# Side-chain changes in a minibinder against a LAGLIDADG homing endonuclease domain

The binder covered a surface formed mostly by strands and loops, where tyrosines and histidines lay among charged side chains. This surface belonged to a bacterial protein containing a LAGLIDADG homing endonuclease domain, and the 73-residue minibinder met it chiefly with its second and fourth helices. All structures and binding effects were computed, not measured.

Target sequence: MEQGLLLGVLIGEGHFGGDGKQPHITVRMHTRHQRLFETLLRLCPESRLYGPYTHGGRNYFQWMVRGQALRESLVPLLDRLPLAETDDYVYERYTEMKRKYGL

Starting binder: QLPADAEEAKRRFPSDFRFVMDFFYGSIDDRGTPPTPADYEILRRVLRMVLESGGALSHDAIMDELERLLNAQ

Predicted structure:
Amino acid sequence: MEQGLLLGVLIGEGHFGGDGKQPHITVRMHTRHQRLFETLLRLCPESRLYGPYTHGGRNYFQWMVRGQALRESLVPLLDRLPLAETDDYVYERYTEMKRKYGL
Amino acid sequence: QLPADAEEAKRRFPSDFRFVMDFFYGSIDDRGTPPTPADYEILRRVLRMVLESGGALSHDAIMDELERLLNAQ
């Protein structure tokens, strides 16, 4: 199921943060994973794909969901997924973001 | 001074520059309001850090610093 794919990607590669006013969730991975990023864009239509970026001899894309798209689409989806049951560290990061931005 | 730092960063470290600009302006677009002078000072400071590091800062470190400074205002 594609929801399990999203959960697994976020546990492995997700960053949960924000700019002080709006939350964001990001994934940075090597450009060789382009088809995975295409899937993430389809799963989250309001998401944005940035890059490619080059640093340290490696090429990265950054996938990002911010603000209203995050509040209205991705957070309700993630709240239905078994994140707390799957990974304590990522769940803590996710809930900290939710607390900070009133999600 | 921001135009000079931005031009130098773009010339010397184009991928780091694009990463900073994509994050900064993406955040501003999501807020729905124009950048304030304080926002531009944060941008200038982060671009200066890229320059002073000689391009050694990872994109994780750059993003962390942008977040820290933006959160502090």
């Amino acid at each position: 199921m594609e929801q399990g794919l999203l959960l697994g990607v976020l546990i492995g590669e997700g960053h949960f943060g924000g700019d002080g006013k709006q939350p964001h969730i990001t994934v940075r991975m090597h450009t060789r994973h382009q088809r995975l990023f295409e899937t993430l864009l389809r799963l989250c239509p309001e998401s944005r794909l940035y890059g490619p970026y080059t640093h340290g001899g490696r090429n990265y894309f950054q996938w990002m969901v911010r603000g209203q798209a995050l509040r209205e689409s991705l957070v309700p989806l993630l709240d239905r997924l078994p994140l707390a049951e799957t990974d304590d560290y990522v769940y803590e990061r996710y809930t900290e973001m939710k607390r900070k931005y009133g999600l | 001074q921001l135009p000079a730092d931005a031009e130098e960063a773009k010339r010397r470290f184009p991928s780091d520059f694009r990463f900073v600009m994509d994050f900064f302006y993406g955040s501003i677009d999501d807020r729905g309001t124009p950048p304030t002078p304080a926002d531009y000072e944060i941008l200038r400071r982060v671009l200066r850090m890229v320059l002073e590091s000689g391009g050694a800062l990872s994109h994780d470190a750059i993003m962390d610093e942008l977040e820290r400074l933006l959160n502090a205002q």

Each variant was made from, and compared with, the best design so far, called the parent. Changes always refer to binder residues.

## A56V

Binder A56, in a loop, only grazed target H55. Under the A56V variant, interaction with the target was predicted to be disfavoured. Valine made no closer contact, and binder F23 lost its packing against target H24. The branched side chain may have suited the loop poorly.

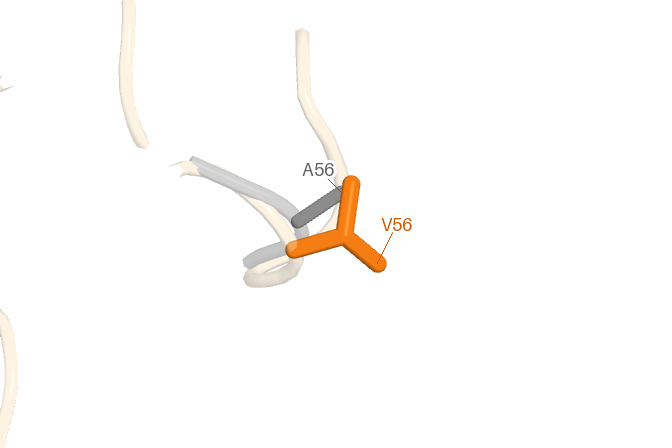
A56V with the parent overlaid and no target residue near enough to draw; in all close-ups, old side chains are gray, new ones orange and target residues blue. Each close-up shows one of several predicted models, with close polar atoms joined by dashes; only those that persist from model to model count as bonds in the text.

## N71A

Binder N71, on helix 4, hydrogen-bonded to the backbone of target G18 and G20, and to K100 and Y101. The bottom line on N71A was poorer predicted binding. Alanine merely brushed target D19 and G20, so losing the amide's hydrogen bonds was the likely cost in this parent.

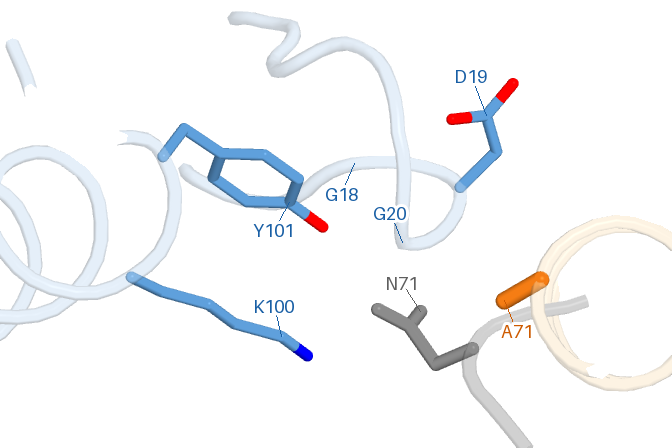
N71A beside target G18, D19, G20, K100 and Y101.

## D16Q

Binder D16, on helix 2, hydrogen-bonded to target H55. It seemed that D16Q left predicted affinity higher, and this variant became the parent. Glutamine hardly reached H55, but the backbone of binder A56 now bonded to it, and binder H59 rested against target T54. The benefit was probably indirect, arising as neighbouring residues resettled.

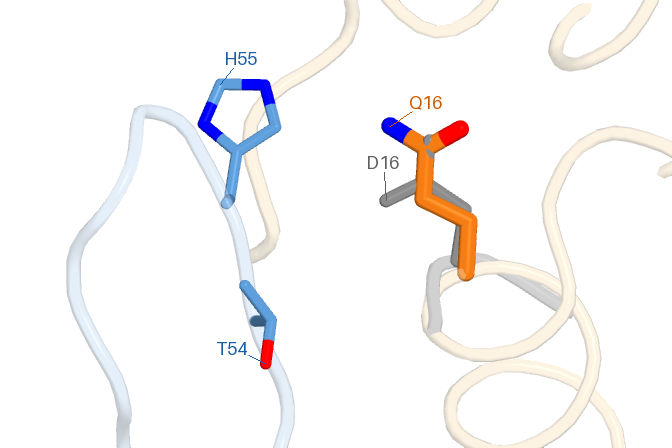
D16Q beside target T54 and H55.

## G26A

Binder G26, on helix 2, lay at the edge of contact with target R66. The call for G26A was that predicted binding fell sharply. No reliable bound arrangement emerged. The added methyl group may have crowded a close approach in this parent.

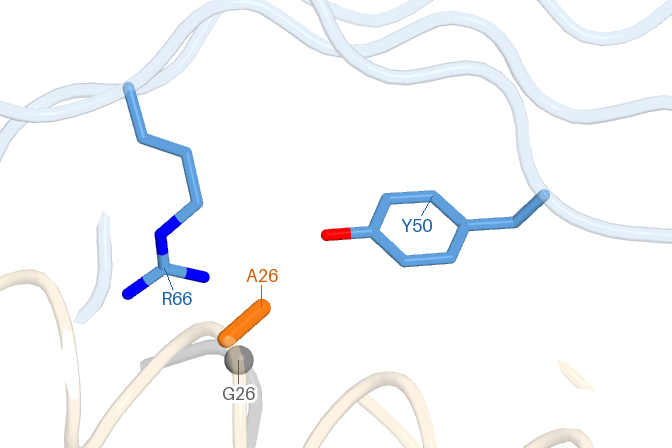
G26A beside target Y50 and R66.

## S27G + A56I + D60H + L70V

Binder S27 hydrogen-bonded to target R66, and the backbone of A56 to target H55. Binder D60 formed a salt bridge with target R28, while L70 lay against target D19. The binder with all four changes was predicted to be a much weaker hit than the parent. It shifted on the target, and of the new residues only V70 held a steady contact, still with D19. Losing the salt bridge plausibly mattered, although no change was isolated.

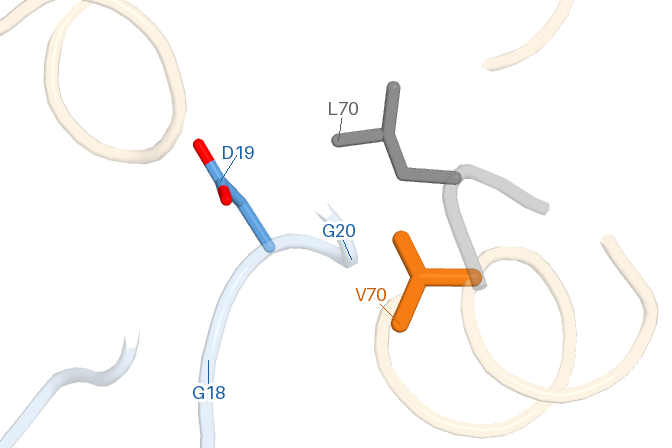
L70V beside target G18, D19 and G20.

## S15E + F19T + D30R + S58A

Binder S15 hydrogen-bonded to the backbone of target T54, and F19 nestled against target R28, Y53 and Q62. Binder D30 met target R66 and the backbone of G67, while S58 skimmed target H55. There was reason to expect far weaker binding from this variant. The model could not place it with confidence. Removing an aromatic ring and putting a positive charge beside target R66 were both possible causes.

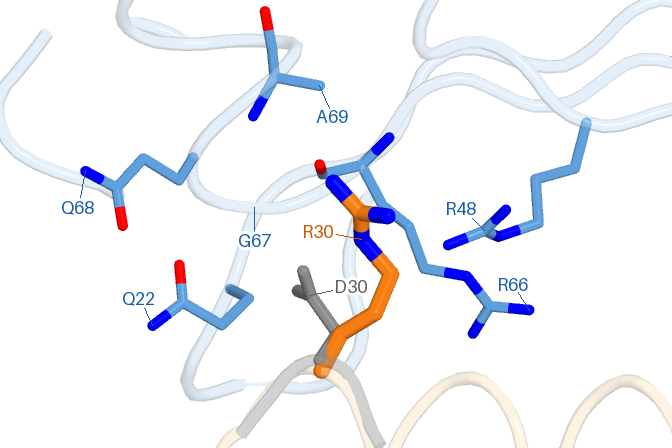
D30R, overlaid on the parent's pose, near target Q22, R48, R66 and G67.

## R18K

Binder R18 hydrogen-bonded to the backbone of target P52 and lay against Y53. Under R18K, interaction was predicted to be strongly disfavoured. No dependable pose was found. Lysine kept the charge, so arginine's reach and flat, hydrogen-bonding guanidinium group were probably what counted.

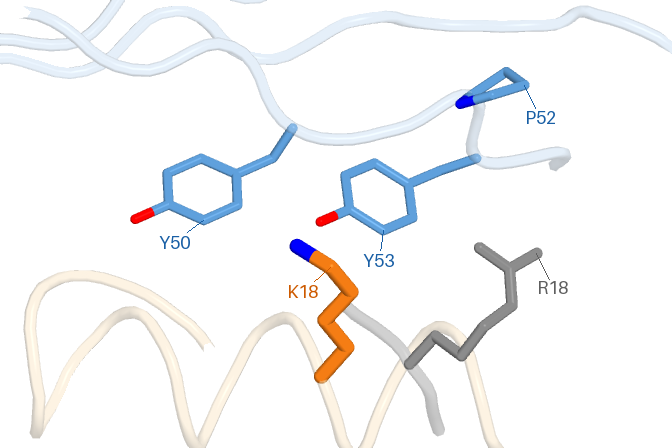
R18K, overlaid on the parent's pose, near target Y50, P52 and Y53.

## D29E

Binder D29, on helix 2, had no lasting contact with the target. The bottom line on D29E was much poorer predicted binding. The variant had no convincing docked position, a result the contacts did not explain.

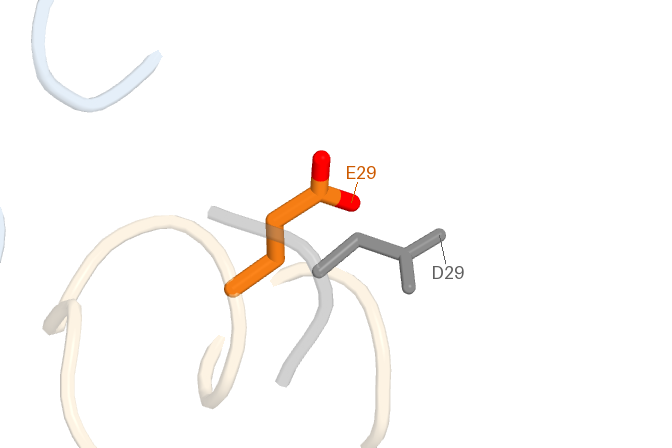
D29E, overlaid on the parent's pose, with no target residue near enough to draw.

## F23M + G26A + S27G + A56R

Binder F23 rested on target H24 and M64. Its backbone and binder S27 bonded to target R66, which G26 grazed, and A56 bonded to target H55. Together, the changes appeared to leave predicted affinity lower. Binder M23 lay against target Y50 and M64, and the A26 backbone bonded to R66, but G27 and R56 made only glancing contacts. Binder R31 lost its salt bridge to target D19, a possible cost. Alanine at 26 could evidently be accommodated in this company.

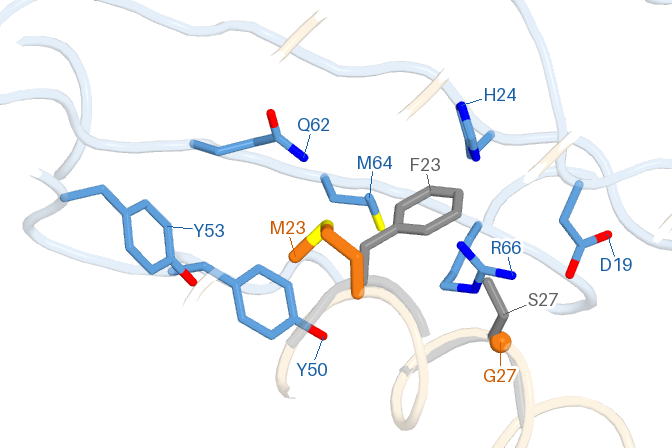
F23M and S27G among target D19, H24, Y50, M64 and R66.

## A56L

The backbone of binder A56 hydrogen-bonded to target H55. For A56L, the computed call was binding sharply down. Leucine scarcely met H55, and the salt bridge from binder R31 to target D19 disappeared. As with valine, extra bulk may have disturbed the loop without adding useful contact.

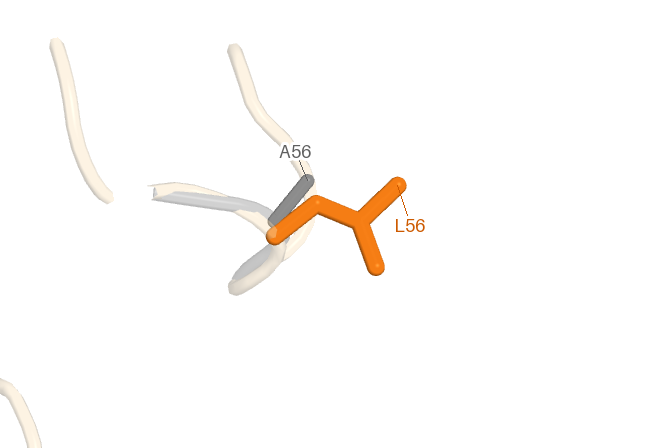
A56L with the parent overlaid and no target residue near enough to draw.

## S15V + D22L + D30Q + S58Q

Binder S15 and D30 bonded to the backbone of target T54 and G67, respectively. Binder D22 lay against target Y50 and hydrogen-bonded to Y53, while S58 brushed target H55. This binder was modelled as a far weaker hit than the parent. Its placement was uncertain. Valine and leucine cannot form side-chain hydrogen bonds, which may have contributed.

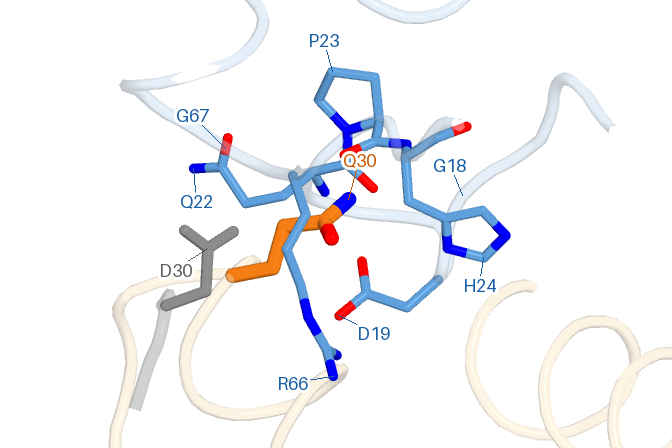
D30Q, overlaid on the parent's pose, near target Q22, R66 and G67.

## R18Q + G26A + E67D + N71R

Binder R18 engaged target P52 and Y53, and G26 skimmed target R66. Binder E67 hydrogen-bonded to target H15 and H24, and N71 to target G18, G20, K100 and Y101. There was reason to expect that these changes made binding much weaker. No trustworthy complex emerged. Since G26A and another replacement of R18 had each been damaging alone, this said little about positions 67 and 71.

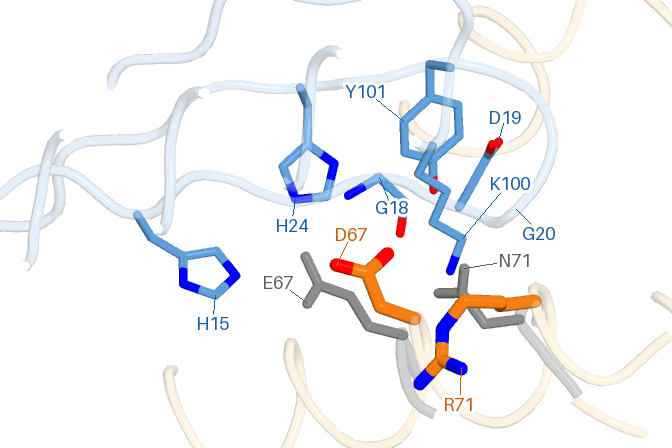
E67D and N71R, overlaid on the parent's pose, near target H15, G18, G20, H24, K100 and Y101.

## F23M

The ring of binder F23 sat against target H24 and M64. With F23M alone, interaction was predicted to be heavily disfavoured. Methionine lay against target Y50 instead, binder F19 lost target R28 and Q62, and binder R31 lost its salt bridge to target D19. In this parent, the ring apparently helped seat helix 2.

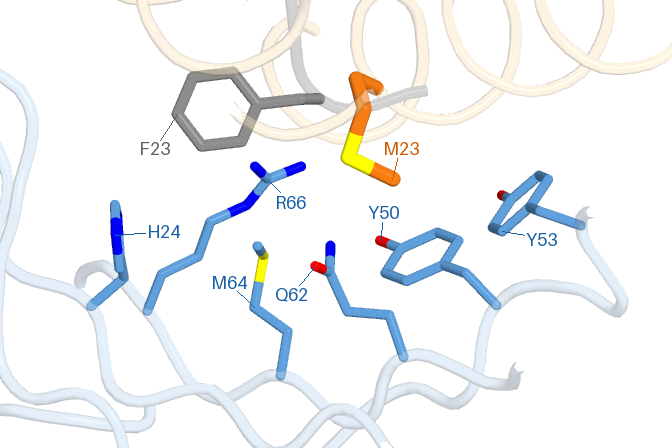
F23M among target H24, Y50, M64 and R66.

## S15L + F19Y + D22E + S58E

Binder S15 bonded to target T54, F19 contacted target R28, Y53 and Q62, D22 engaged target Y50 and Y53, and S58 grazed target H55. The bottom line was far poorer predicted binding. The model settled on no credible pose. Every replacement was larger, suggesting crowding, but none could be singled out.

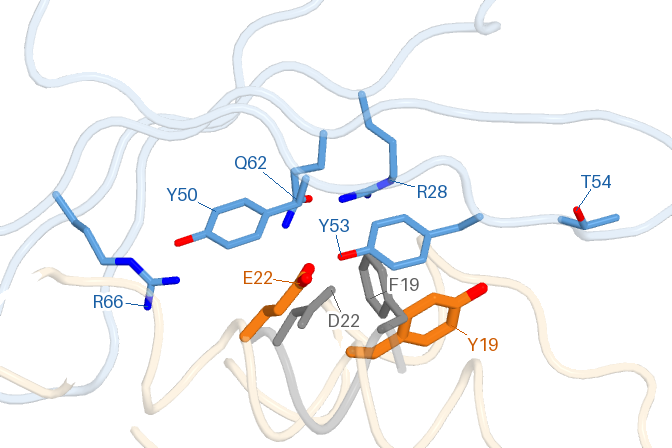
F19Y and D22E, overlaid on the parent's pose, near target R28, Y50, Y53 and Q62.

## D29E + L57E + M63Q + N71A

Binder D29 had no steady partner, and the L57 backbone bonded to target H55. Binder M63 loosely bordered target T26, R28, Q62 and M64, while N71 bonded to target G18, G20, K100 and Y101. It seemed that this set left predicted affinity higher, and all four changes were carried forward.

Binder Q63 hydrogen-bonded to target T26 and R28, and A71 made a backbone-to-backbone bond with target D19. Binder E29 and E57 only brushed target R48 and H55, respectively. An amide plausibly suited the polar patch at position 63 better than methionine, although its effect was not isolated. D29E and N71A had each been unfavourable alone, so context mattered.

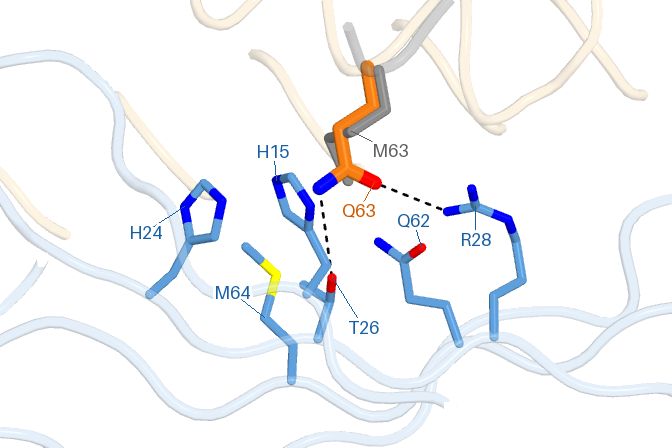
M63Q among target T26, R28, Q62 and M64.

## F23R + D30N

Binder F23 lay against target H24 and M64, and D30 against target Q22 and R66. Here the call was that predicted binding dropped steeply. The binder moved, with R23 hydrogen-bonding to target Y53 and N30 keeping the aspartate's neighbours. Binder R31 lost its bonds to target D19. A charge in a partly nonpolar site, or the loss of one beside target R66, could have been responsible.

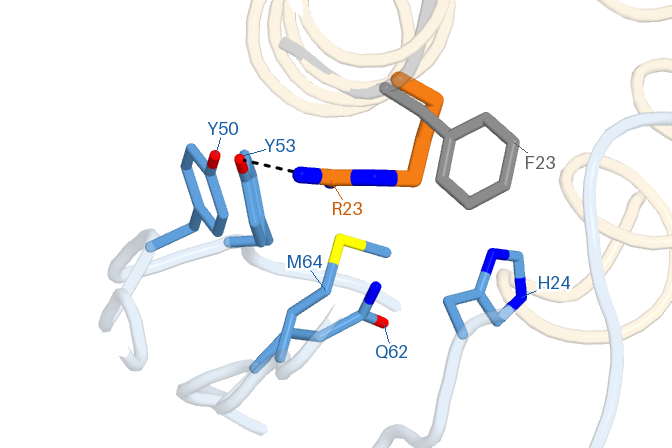
F23R among target H24, Y50, Y53 and M64.

## F19I

Binder F19 fitted against target R28, Y53 and Q62. The binder with F19I was predicted to be a much weaker hit than the parent. It could not be docked with confidence. Isoleucine is also hydrophobic, so the site probably needed the ring's broad, flat face.

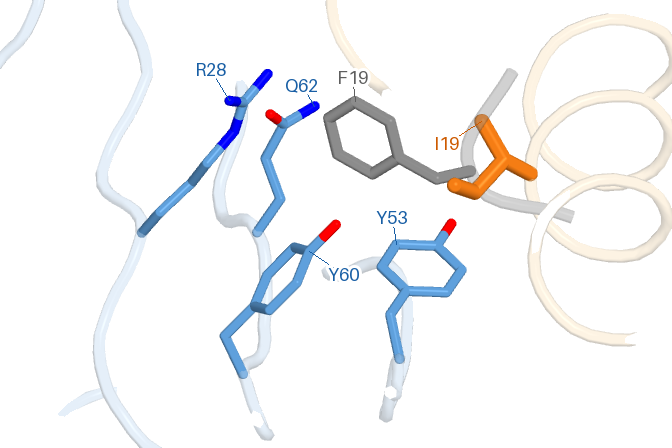
F19I, overlaid on the parent's pose, near target R28, Y53, Y60 and Q62.

## F23M + E67D

Binder F23 contacted target H24 and M64, and E67 hydrogen-bonded to target H15 and H24. There was reason to expect stronger binding from this pair, and it became the parent. Binder M23 lay against target Y50 and M64. The shorter D67 kept a bond to H24 and settled against target G18 and D19, while binder Q63 gained a bond to target Q62 and lost that to T26.

F23M alone had been harmful in an earlier parent. The aspartate, the intervening changes or both may have allowed a fit that suited methionine.

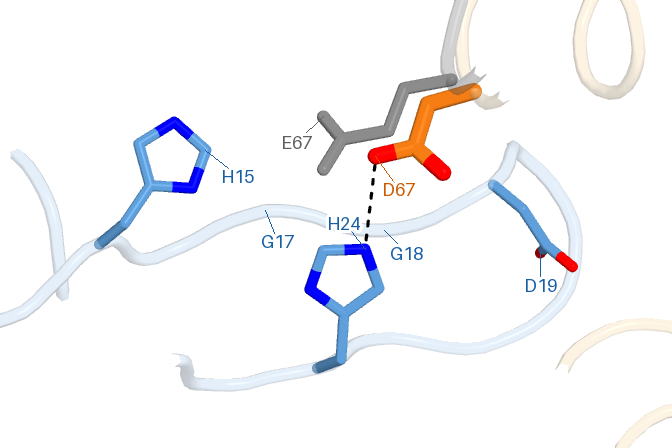
E67D beside target H15, G18, D19 and H24.

## L66I + D67E

Binder L66 had no stable target contact, whereas D67 lay against target G18 and D19 and bonded to H24. Under this variant, interaction was predicted to be strongly disfavoured, so the parent stood. Binder E67 retained H24 and D19 but not G18, and binder R31 and L70 lost their hold on target D19. The longer acid may have displaced that loop, although I66, still out of contact, could have altered the binder's own packing.

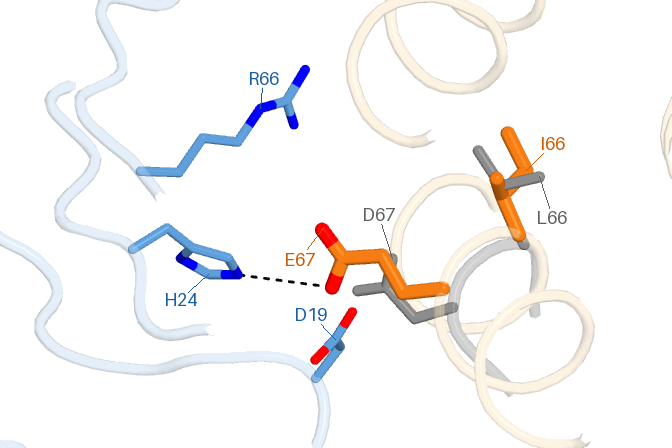
L66I and D67E, with the parent overlaid, near target D19, H24 and R66.

## The final design and what the target favoured

The best design carried D16Q + F23M + D29E + L57E + M63Q + E67D + N71A. It had a confidently modelled interface and far better predicted binding than the start.

Final binder: QLPADAEEAKRRFPSQFRFVMDMFYGSIEDRGTPPTPADYEILRRVLRMVLESGGAESHDAIQDELDRLLAAQ

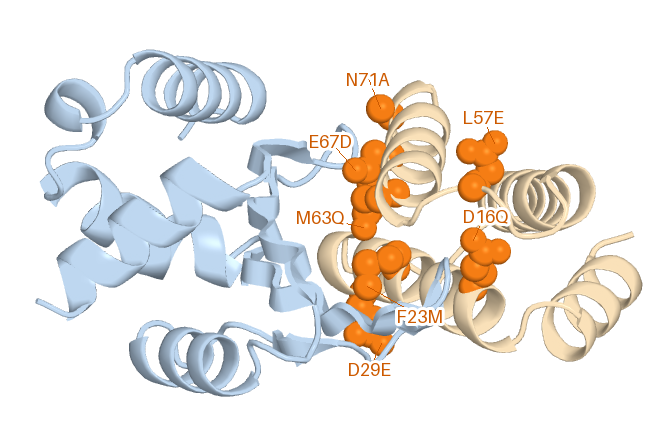
The final complex, with the target pale blue, the binder pale orange and side chains differing from the start as orange spheres.

On binder helix 2, the predictions favoured arginine at 18 and phenylalanine at 19, both against target Y53, where even conservative replacements fared badly. Small polar S15 and acidic D22 and D30 bonded to target T54, Y53 and G67, respectively, although they were changed only in combinations. Position 23 suited a nonpolar side chain against target M64, with methionine favoured only alongside D67 in the later parent. Binder R31 formed a salt bridge with target D19 that several weaker variants lost.

On helix 4, the favoured design kept H59 against target R28, Y53 and Y60, and an acid at 60 opposite R28. It placed an amide at 63 beside target Q62, a short acid at 67 beside H24, and L70 and A71 against D19.

The predictions argued against enlarging binder G26 or A56, replacing the ring at 19, and introducing positive charge at 23 or 30, though those charges were tested only with other changes. They also cautioned against judging a change without its context, since several that were unfavourable alone belonged to the best design.